# Antibody swaps against a sigma-70 family sigma factor

The target is a sigma-70 family RNA polymerase sigma factor from Bacillota, possibly a single domain of it.

Target sequence (residues unprefixed below): LFSVACFLTVHEHSLAAALARLPEQTQEEIFLYYFQHLTQKEIGEQSGWTRSTIGRHIRLALKRLKEEMEVLSHE

Starting antibody Fv (H: heavy, L: light, each numbered sequentially): VH: QVQLQQPGTELVNPGASLKMSCKTSGYDIEYTYIHWVKQTPGQGLEWIGAIFLYNGETSYSQKFKGKATLTTDTSSSTAYMQLSSLTSEDSAVYYCARSTLSGFKYWGQGTSVTVSS VL: QIVLTQSPSSLAVSVGEKVTLSCKSSQSLAYEGKPVISLAWYQQKSGRSPKLLLHWASTRESGVPDRFTGSGSGTDFTLTISSVKAEDLAVYYCQQYYNMPSTFGGGTKLEIK

The two are predicted to dock like this:
């Protein structure tokens, strides 16, 4: 498995397709936070960023994911 | 694809400052962290710091605070590192790298800096 | 900061031999109850930039041959090359990205007899 989108293709096609439209790092942030259950502090420690910075990145990622899900729902 | 382009060689005088570039291309430029790594034969690979291209936020290794300054020009997709007050100890190869949360996947070719004595 | 100690510092082997490189961390790189381990392996050929081979200790990057495998838990990690090829001549580095500052091992130089 090379990305979160590849993992999710087995389980949920529309979510996987939306994730695949996101930048690679954004996909990894979502994977680590929501699927591997790392805390934002733990993710920040990996990337050299504070917990608050990772929190902001994850919020941006979710906003972007919501937008991509809406695009796919109208197709 | 993702590429990082760095100048190859810089020869500089002691005491000077040097600003080197890392031009990135490819997708995801808005969500790109650019990391800088120093390599010397005696000390190997050392992380210097990182900059988030989206908003210019920086993080520095304590060792390099005051020595290195990271900036960005998002209109040209270029990150910069300035080294101040150069000494022979700053002679090294300097890489920029683009991370994912699974390590440094994309590397520039490195800038070889020689500080003349 | 986390210290990574690689061994051996260098070795020479013949084409086709199995090679095992060690990386030991001064503290655990694992997250309790979670499968993610924040260790990467890099290959660096002379005059070239490092190339990411493995992340999360054992996950191969796309395009990395099957002969490269990683293993380990917590503090003790290995990179294994099951049948060395001449093109594997390089220095191999481990890197922890468990916390800041990210640090690298001192490297293992692999030579081909």
């Amino acid at each position: 498995l090379f990305s979160v989108a590849c993992f999710l293709t087995v389980h949920e096609h529309s979510l996987a397709a939306a994730l695949a439209r996101l930048p690679e790092q954004t996909q990894e942030e979502i994977f680590l936070y929501y699927f591997q259950h790392l805390t934002q502090k733990e993710i920040g420690e990996q990337s050299g960023w504070t917990r608050s910075t990772i929190g902001r990145h994850i919020r941006l990622a979710l906003k972007r994911l919501k937008e991509e899900m809406e695009v796919l729902s109208h197709e | 694809q993702v590429q990082l382009q760095q100048p190859g060689t810089e020869l500089v005088n002691p005491g000077a400052s040097l600003k080197m570039s890392c031009k990135t291309s490819g997708y995801d430029i808005e969500y790109t962290y650019i990391h800088w790594v120093k390599q010397t034969p005696g000390q190997g690979l050392e992380w210097i710091g990182a900059i988030f291209l989206y908003n210019g936020e920086t993080s520095y290794s304590q060792k390099f605070k005051g020595k290195a300054t990271l900036t960005t020009d998002t209109s040209s997709s270029t990150a910069y590192m300035q080294l101040s007050s150069l000494t022979s100890e700053d002679s090294a190869v300097y890489y920029c790298a683009r991370s994912t949360l699974s390590g440094f996947k994309y590397w520039g070719q490195g800038t070889s800096v020689t500080v003349s004595s | 900061q986390i210290v990574l100690t690689q061994s051996p510092s260098s070795l020479a082997v013949s084409v086709g031999e199995k090679v095992t490189l060690s990386c030991k961390s001064s503290q655990s790189l694992a997250y309790e109850g979670k499968p993610v381990i924040s260790l990467a392996w890099y290959q660096q050929k002379s005059g070239r930039s490092p190339k990411l081979l493995l992340h999360w200790a054992s996950t191969r990057e796309s395009g990395v041959p099957d002969r490269f495998t990683g293993s380990g838990s917590g503090t003790d990690f290995t990179l294994t090359i099951s049948s060395v090829k001449a093109e594997d001549l390089a220095v191999y580095y481990c890197q922890q990205y468990y916390n800041m500052p990210s640090t690298f091992g001192g490297g293992t130089k692999l030579e081909i007899k």

All structures and binding effects described here are computed predictions; none is measured.

## The loops of both chains

Step 1. What does L:Tyr97→Trp, a larger ring in CDR-L3, do to the starting design, our first baseline?

Result: It comes out behind in the prediction. Neither version is placed reliably on the target, so contacts cannot say why.

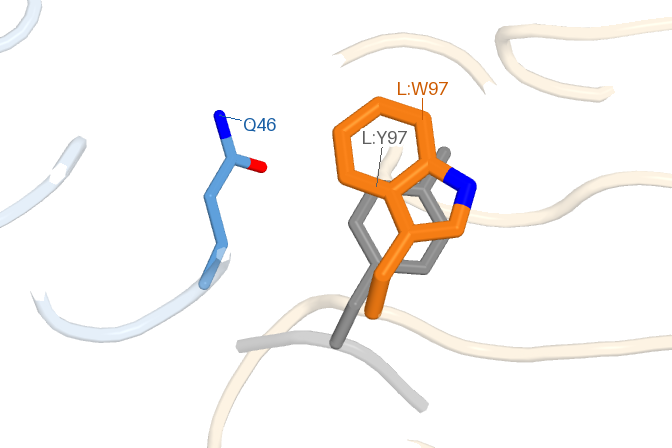
L:Tyr97→Trp with target Gln46, showing the old side chain in gray, the new in orange and target residues in blue. Only one of the repeated predictions is pictured each time, with dashes for its possible hydrogen bonds; the text counts only contacts that most of the models share.

Step 2. What if CDR-H1 loses a hydroxyl and CDR-L1 gains one, through H:Tyr33→Phe/L:Val36→Thr?

Result: The pair is predicted to be harmless but no help. The binding geometry remains uncertain, and the baseline stays.

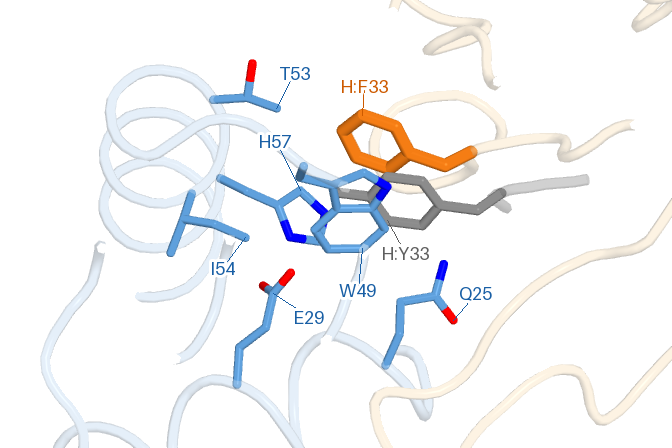
H:Tyr33→Phe with target Gln25, Glu29, Trp49, Thr53, Ile54 and His57.

Step 3. How does a smaller, more polar ring fare in CDR-L1, with L:Tyr31→His?

Result: Predicted binding is about the same. There are no dependable contacts to compare, and tyrosine stays.

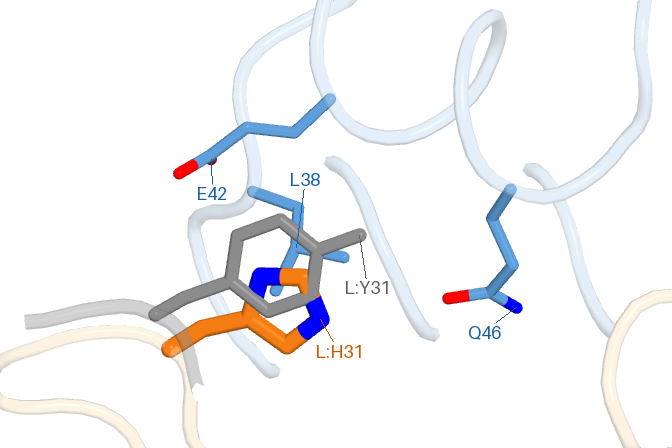
L:Tyr31→His with target Leu38, Glu42 and Gln46.

Step 4. What follows from adding aromatic rings to CDR-H2 and CDR-L1 with H:Ile51→Tyr/L:Ser38→Tyr?

Result: The combination is expected to hurt. The placement is still unresolved, and neither swap can be blamed individually.

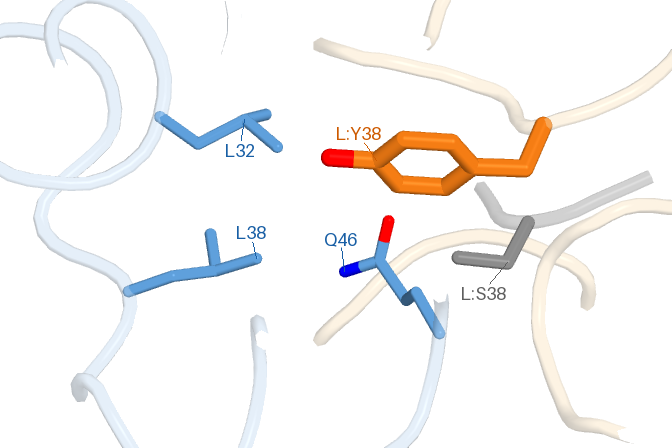
L:Ser38→Tyr with target Leu32, Leu38 and Gln46.

Step 5. And H:Ile51→Trp on its own?

Result: The prediction is essentially level. The baseline tolerates the bulk, but no definite binding mode emerges.

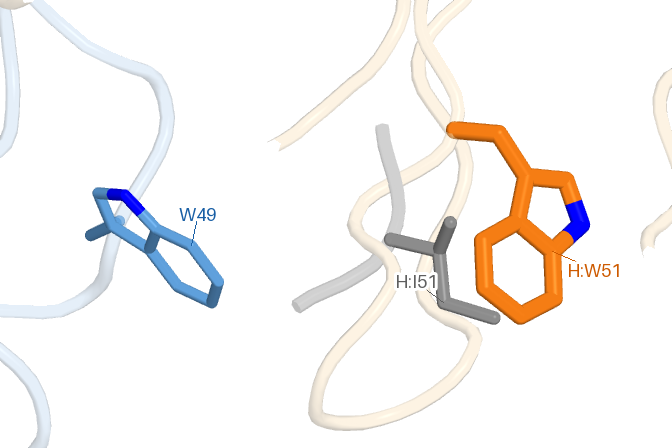
H:Ile51→Trp with target Trp49.

Step 6. What happens when H:Ser102→Leu makes CDR-H3 more hydrophobic?

Result: Little change in binding is expected. With the interface still undefined, serine is retained.

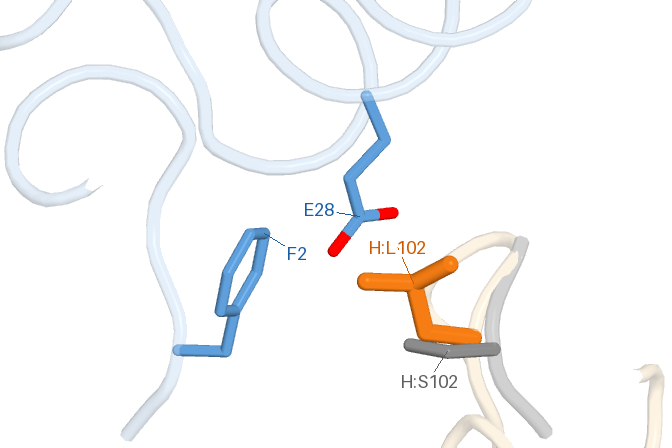
H:Ser102→Leu with target Phe2 and Glu28.

Step 7. How does H:Tyr106→Gly/L:Tyr98→Asp, which removes rings from CDR-H3 and CDR-L3, compare?

Result: It comes out neither ahead nor behind in the prediction and is not kept. Without a trustworthy complex, this says little about either tyrosine's role.

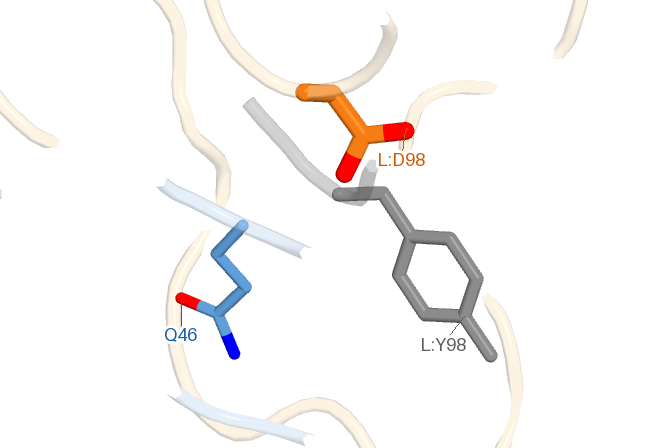
L:Tyr98→Asp with target Gln46.

Step 8. What about dropping hydroxyls from CDR-H1 and CDR-L3 with H:Tyr33→Phe/L:Tyr98→Leu?

Result: This pair is predicted to be harmful. The same phenylalanine belongs to a neutral pair in step 2, which casts suspicion on the leucine, but no reliable contacts support that inference.

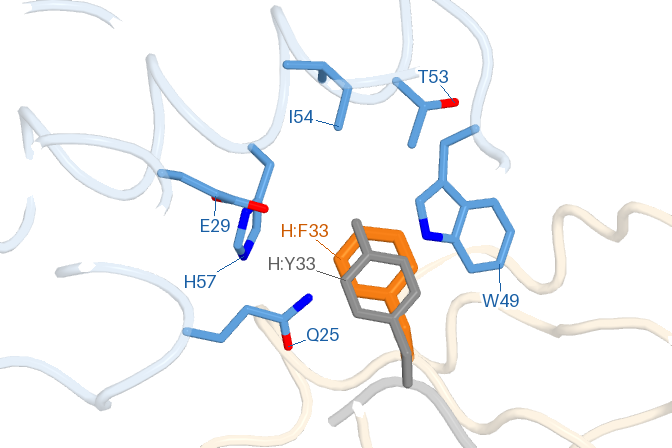
H:Tyr33→Phe with target Gln25, Glu29, Trp49, Thr53, Ile54 and His57.

## Around target Leu32, Gln46 and Trp49

Step 9. What does L:Ser38→Phe do in CDR-L1?

Result: Predicted binding is stronger, and this becomes the baseline. The serine version has no settled placement, whereas L:Phe38 rests against target Leu32, Leu38 and Gln46. A nonpolar ring suits the leucines and probably anchors the loop. Tyrosine here loses in step 4, but its hydroxyl and the accompanying swap are both possible causes.

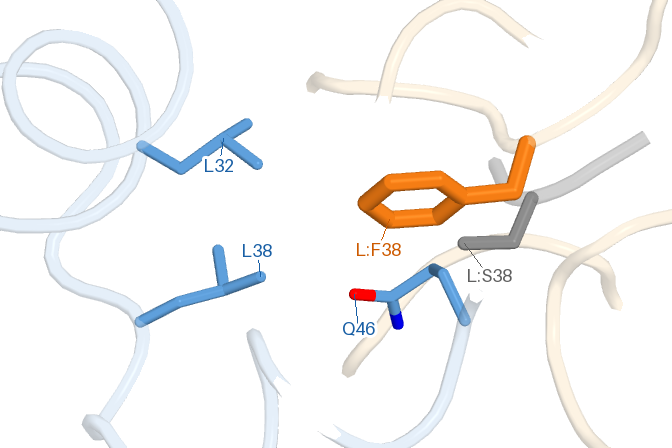
L:Ser38→Phe with target Leu32, Leu38 and Gln46.

Step 10. What if a flexible chain replaces the CDR-H1 ring, through H:Tyr33→Met?

Result: It comes out far ahead in the prediction and joins the baseline. Tyrosine lies against target Ser47 and Trp49; methionine keeps Trp49 and meets Gly48 instead of Ser47. Glycine leaves its backbone exposed, and a slender side chain plausibly fits this loop more closely.

Elsewhere, H:Leu101 now touches Ser47. L:Tyr31 gives up hydrogen bonds to Glu45 and Gln46 and packs against Gln46, while L:Tyr97 trades its packing on Gln46 for a hydrogen bond from its own backbone. The gain may therefore reflect a wider resettling of the interface.

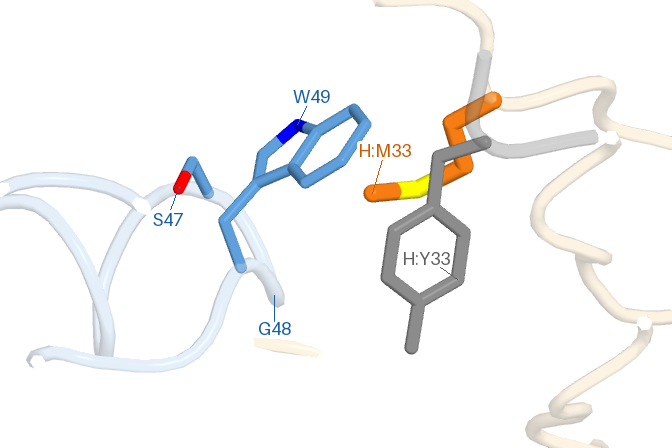
H:Tyr33→Met with target Ser47, Gly48 and Trp49.

Step 11. How is a negative charge received in CDR-L1, with L:Phe38→Glu?

Result: Predicted binding is much weaker, so phenylalanine stays. Glutamate loses the ring's contact with target Leu32 and only grazes Leu38 and Gln46. Packing also disappears between H:Met33 and Gly48, L:Tyr31 and Gln46, and L:Trp56 and Glu28. A carboxylate is costly to bury beside leucines, and the scattered losses suggest that the ring supports much of the interface.

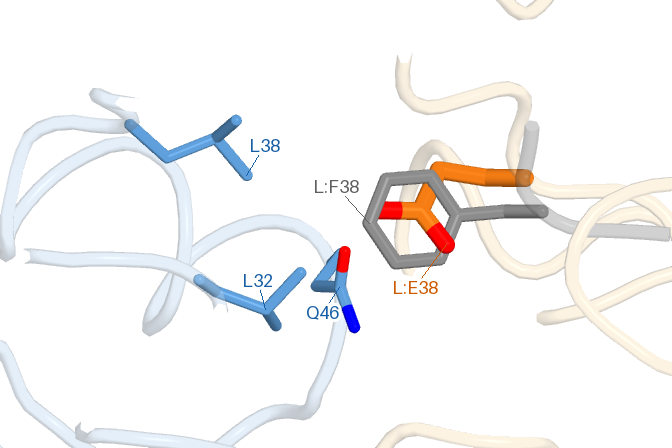
L:Phe38→Glu with target Leu32, Leu38 and Gln46.

Step 12. What comes of shrinking side chains in CDR-H2 and CDR-L3 with H:Phe52→Ala/L:Tyr97→Thr?

Result: The pair is predicted to be helpful, and both swaps enter the baseline. Alanine still touches target Trp49, and threonine preserves the backbone hydrogen bond to Gln46, so neither contact requires a ring.

The backbone of H:Leu101 gains a hydrogen bond to Gln46, and L:Tyr31 switches its bond from the backbone of Glu42 to that of Gln46. Target Gln36 loses packing with L:Pro35 and a bond to the backbone of L:Val36. Less bulk may let the antibody settle around Gln46, though neither swap can be credited alone.

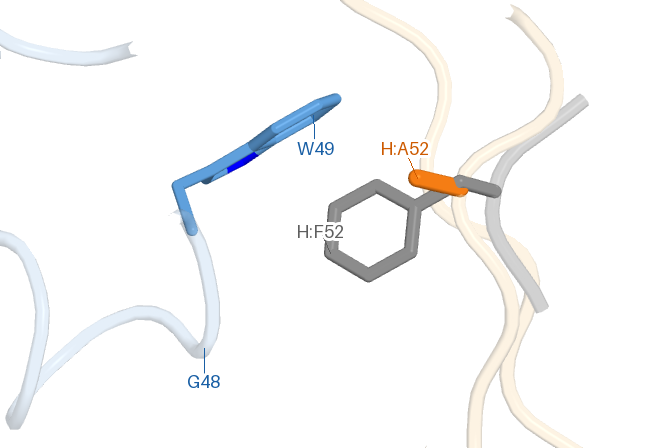
H:Phe52→Ala with target Gly48 and Trp49.

## The target loops at Gly48 and His37

Step 13. How does a short polar side chain serve in CDR-H1, with H:Met33→Asn?

Result: It is expected to hurt badly, and the baseline stands. Asparagine keeps target Trp49 and hydrogen-bonds to the backbone of Ser47, but loses Gly48. L:Tyr31 also shifts its bond from the Gln46 backbone back to that of Glu42. The new hydrogen bond apparently cannot repay the lost packing and the cost of taking an amide out of water.

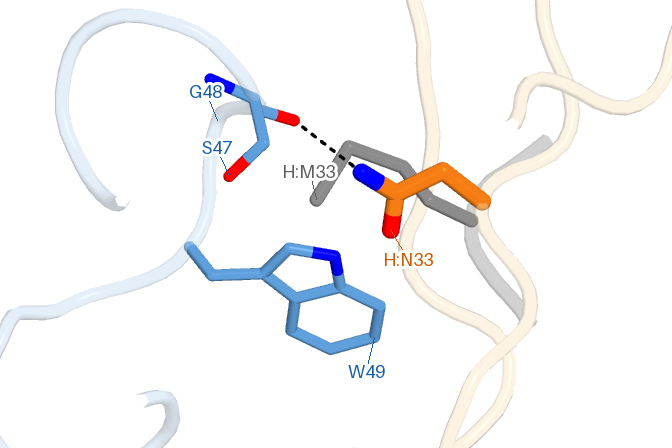
H:Met33→Asn with target Ser47, Gly48 and Trp49.

Step 14. What is the effect of removing charges from CDR-H2 and CDR-L1 with H:Glu57→Gln/L:Lys34→Leu?

Result: The pair falls behind in the prediction and is dropped. The heavy-chain residue only brushes target Thr50 in either form. Leucine retains lysine's packing on His37 and Leu38, but cannot make its salt bridge to Glu42 or its hydrogen bond to the His37 backbone.

L:Tyr31 also leaves Gln46 and bonds to the Glu42 backbone, while L:Met100 gains a backbone-to-backbone bond with Glu45. Losing the lysine's charged tip is the likeliest cause, although that swap is not tested alone.

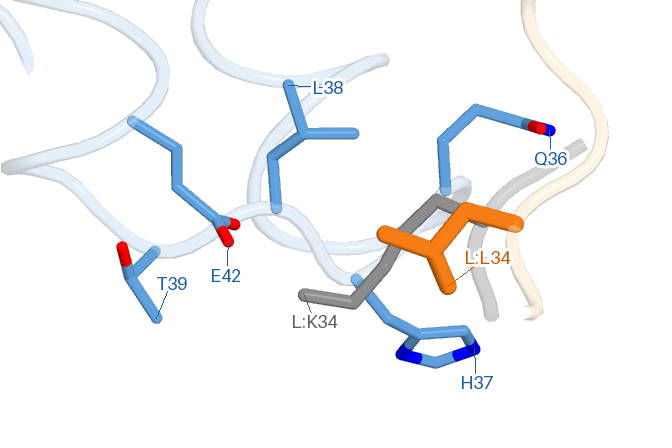
L:Lys34→Leu with target Gln36, His37, Leu38, Thr39 and Glu42.

Step 15. How does a branched hydrophobic residue do in CDR-H1, with H:Met33→Ile?

Result: Predicted binding is weaker, and methionine stays. Isoleucine touches target Trp49 but misses Gly48, and L:Tyr31 loses its bond to the Gln46 backbone. The penalty is smaller than with asparagine, suggesting that nonpolar character helps but that methionine's reach and flexibility matter too.

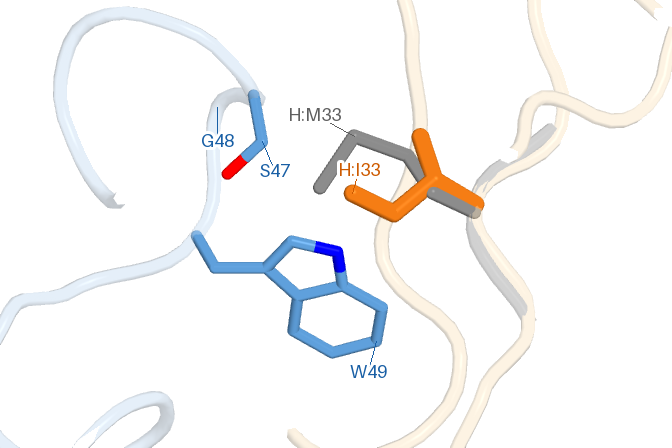
H:Met33→Ile with target Ser47, Gly48 and Trp49.

## The whole interface

The best design is that of step 12, carrying H:Tyr33→Met/H:Phe52→Ala/L:Ser38→Phe/L:Tyr97→Thr. It comes out far ahead of the start in the prediction, with a confidently modelled interface.

Final sequence: VH: QVQLQQPGTELVNPGASLKMSCKTSGYDIEYTMIHWVKQTPGQGLEWIGAIALYNGETSYSQKFKGKATLTTDTSSSTAYMQLSSLTSEDSAVYYCARSTLSGFKYWGQGTSVTVSS VL: QIVLTQSPSSLAVSVGEKVTLSCKSSQSLAYEGKPVIFLAWYQQKSGRSPKLLLHWASTRESGVPDRFTGSGSGTDFTLTISSVKAEDLAVYYCQQTYNMPSTFGGGTKLEIK

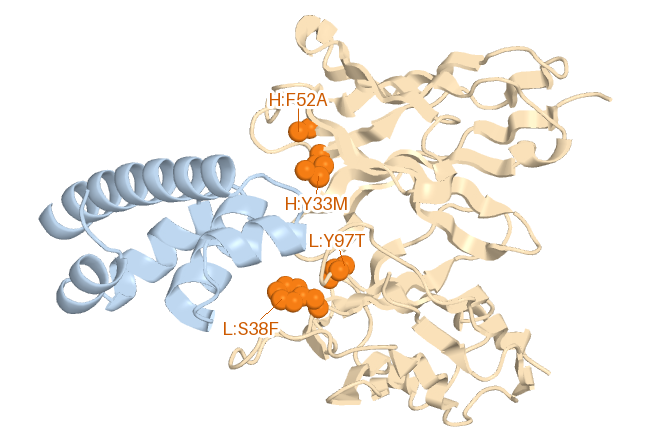
The final complex, with the target pale blue, the binder pale orange and side chains that differ from the start as orange spheres.

The predictions most clearly favor a nonpolar ring, L:Phe38, against target Leu32, Leu38 and Gln46, and a long, flexible nonpolar chain, H:Met33, against Gly48 and Trp49. On evidence from paired swaps, they also favor small residues in H:Ala52 and L:Thr97, and a positive L:Lys34 facing Glu42. Target Gln46 is a hub, hydrogen-bonding with L:Tyr31 and the backbones of H:Leu101 and L:Thr97.

Other modelled contacts are less well tested. H:Leu101 and L:Trp56 supply hydrophobic bulk around target Glu28 and Leu32. H:Thr100 and H:Ser102 offer hydrogen bonds to Glu28, as H:Tyr106 does to Glu24. Salt bridges join H:Lys105 to Glu24 and H:Glu30 to Arg56.

The predictions argue against putting an acid in place of L:Phe38, replacing H:Met33 with a short polar, branched or bulky aromatic residue and, more tentatively, removing the charge of L:Lys34 or placing tryptophan at L:97.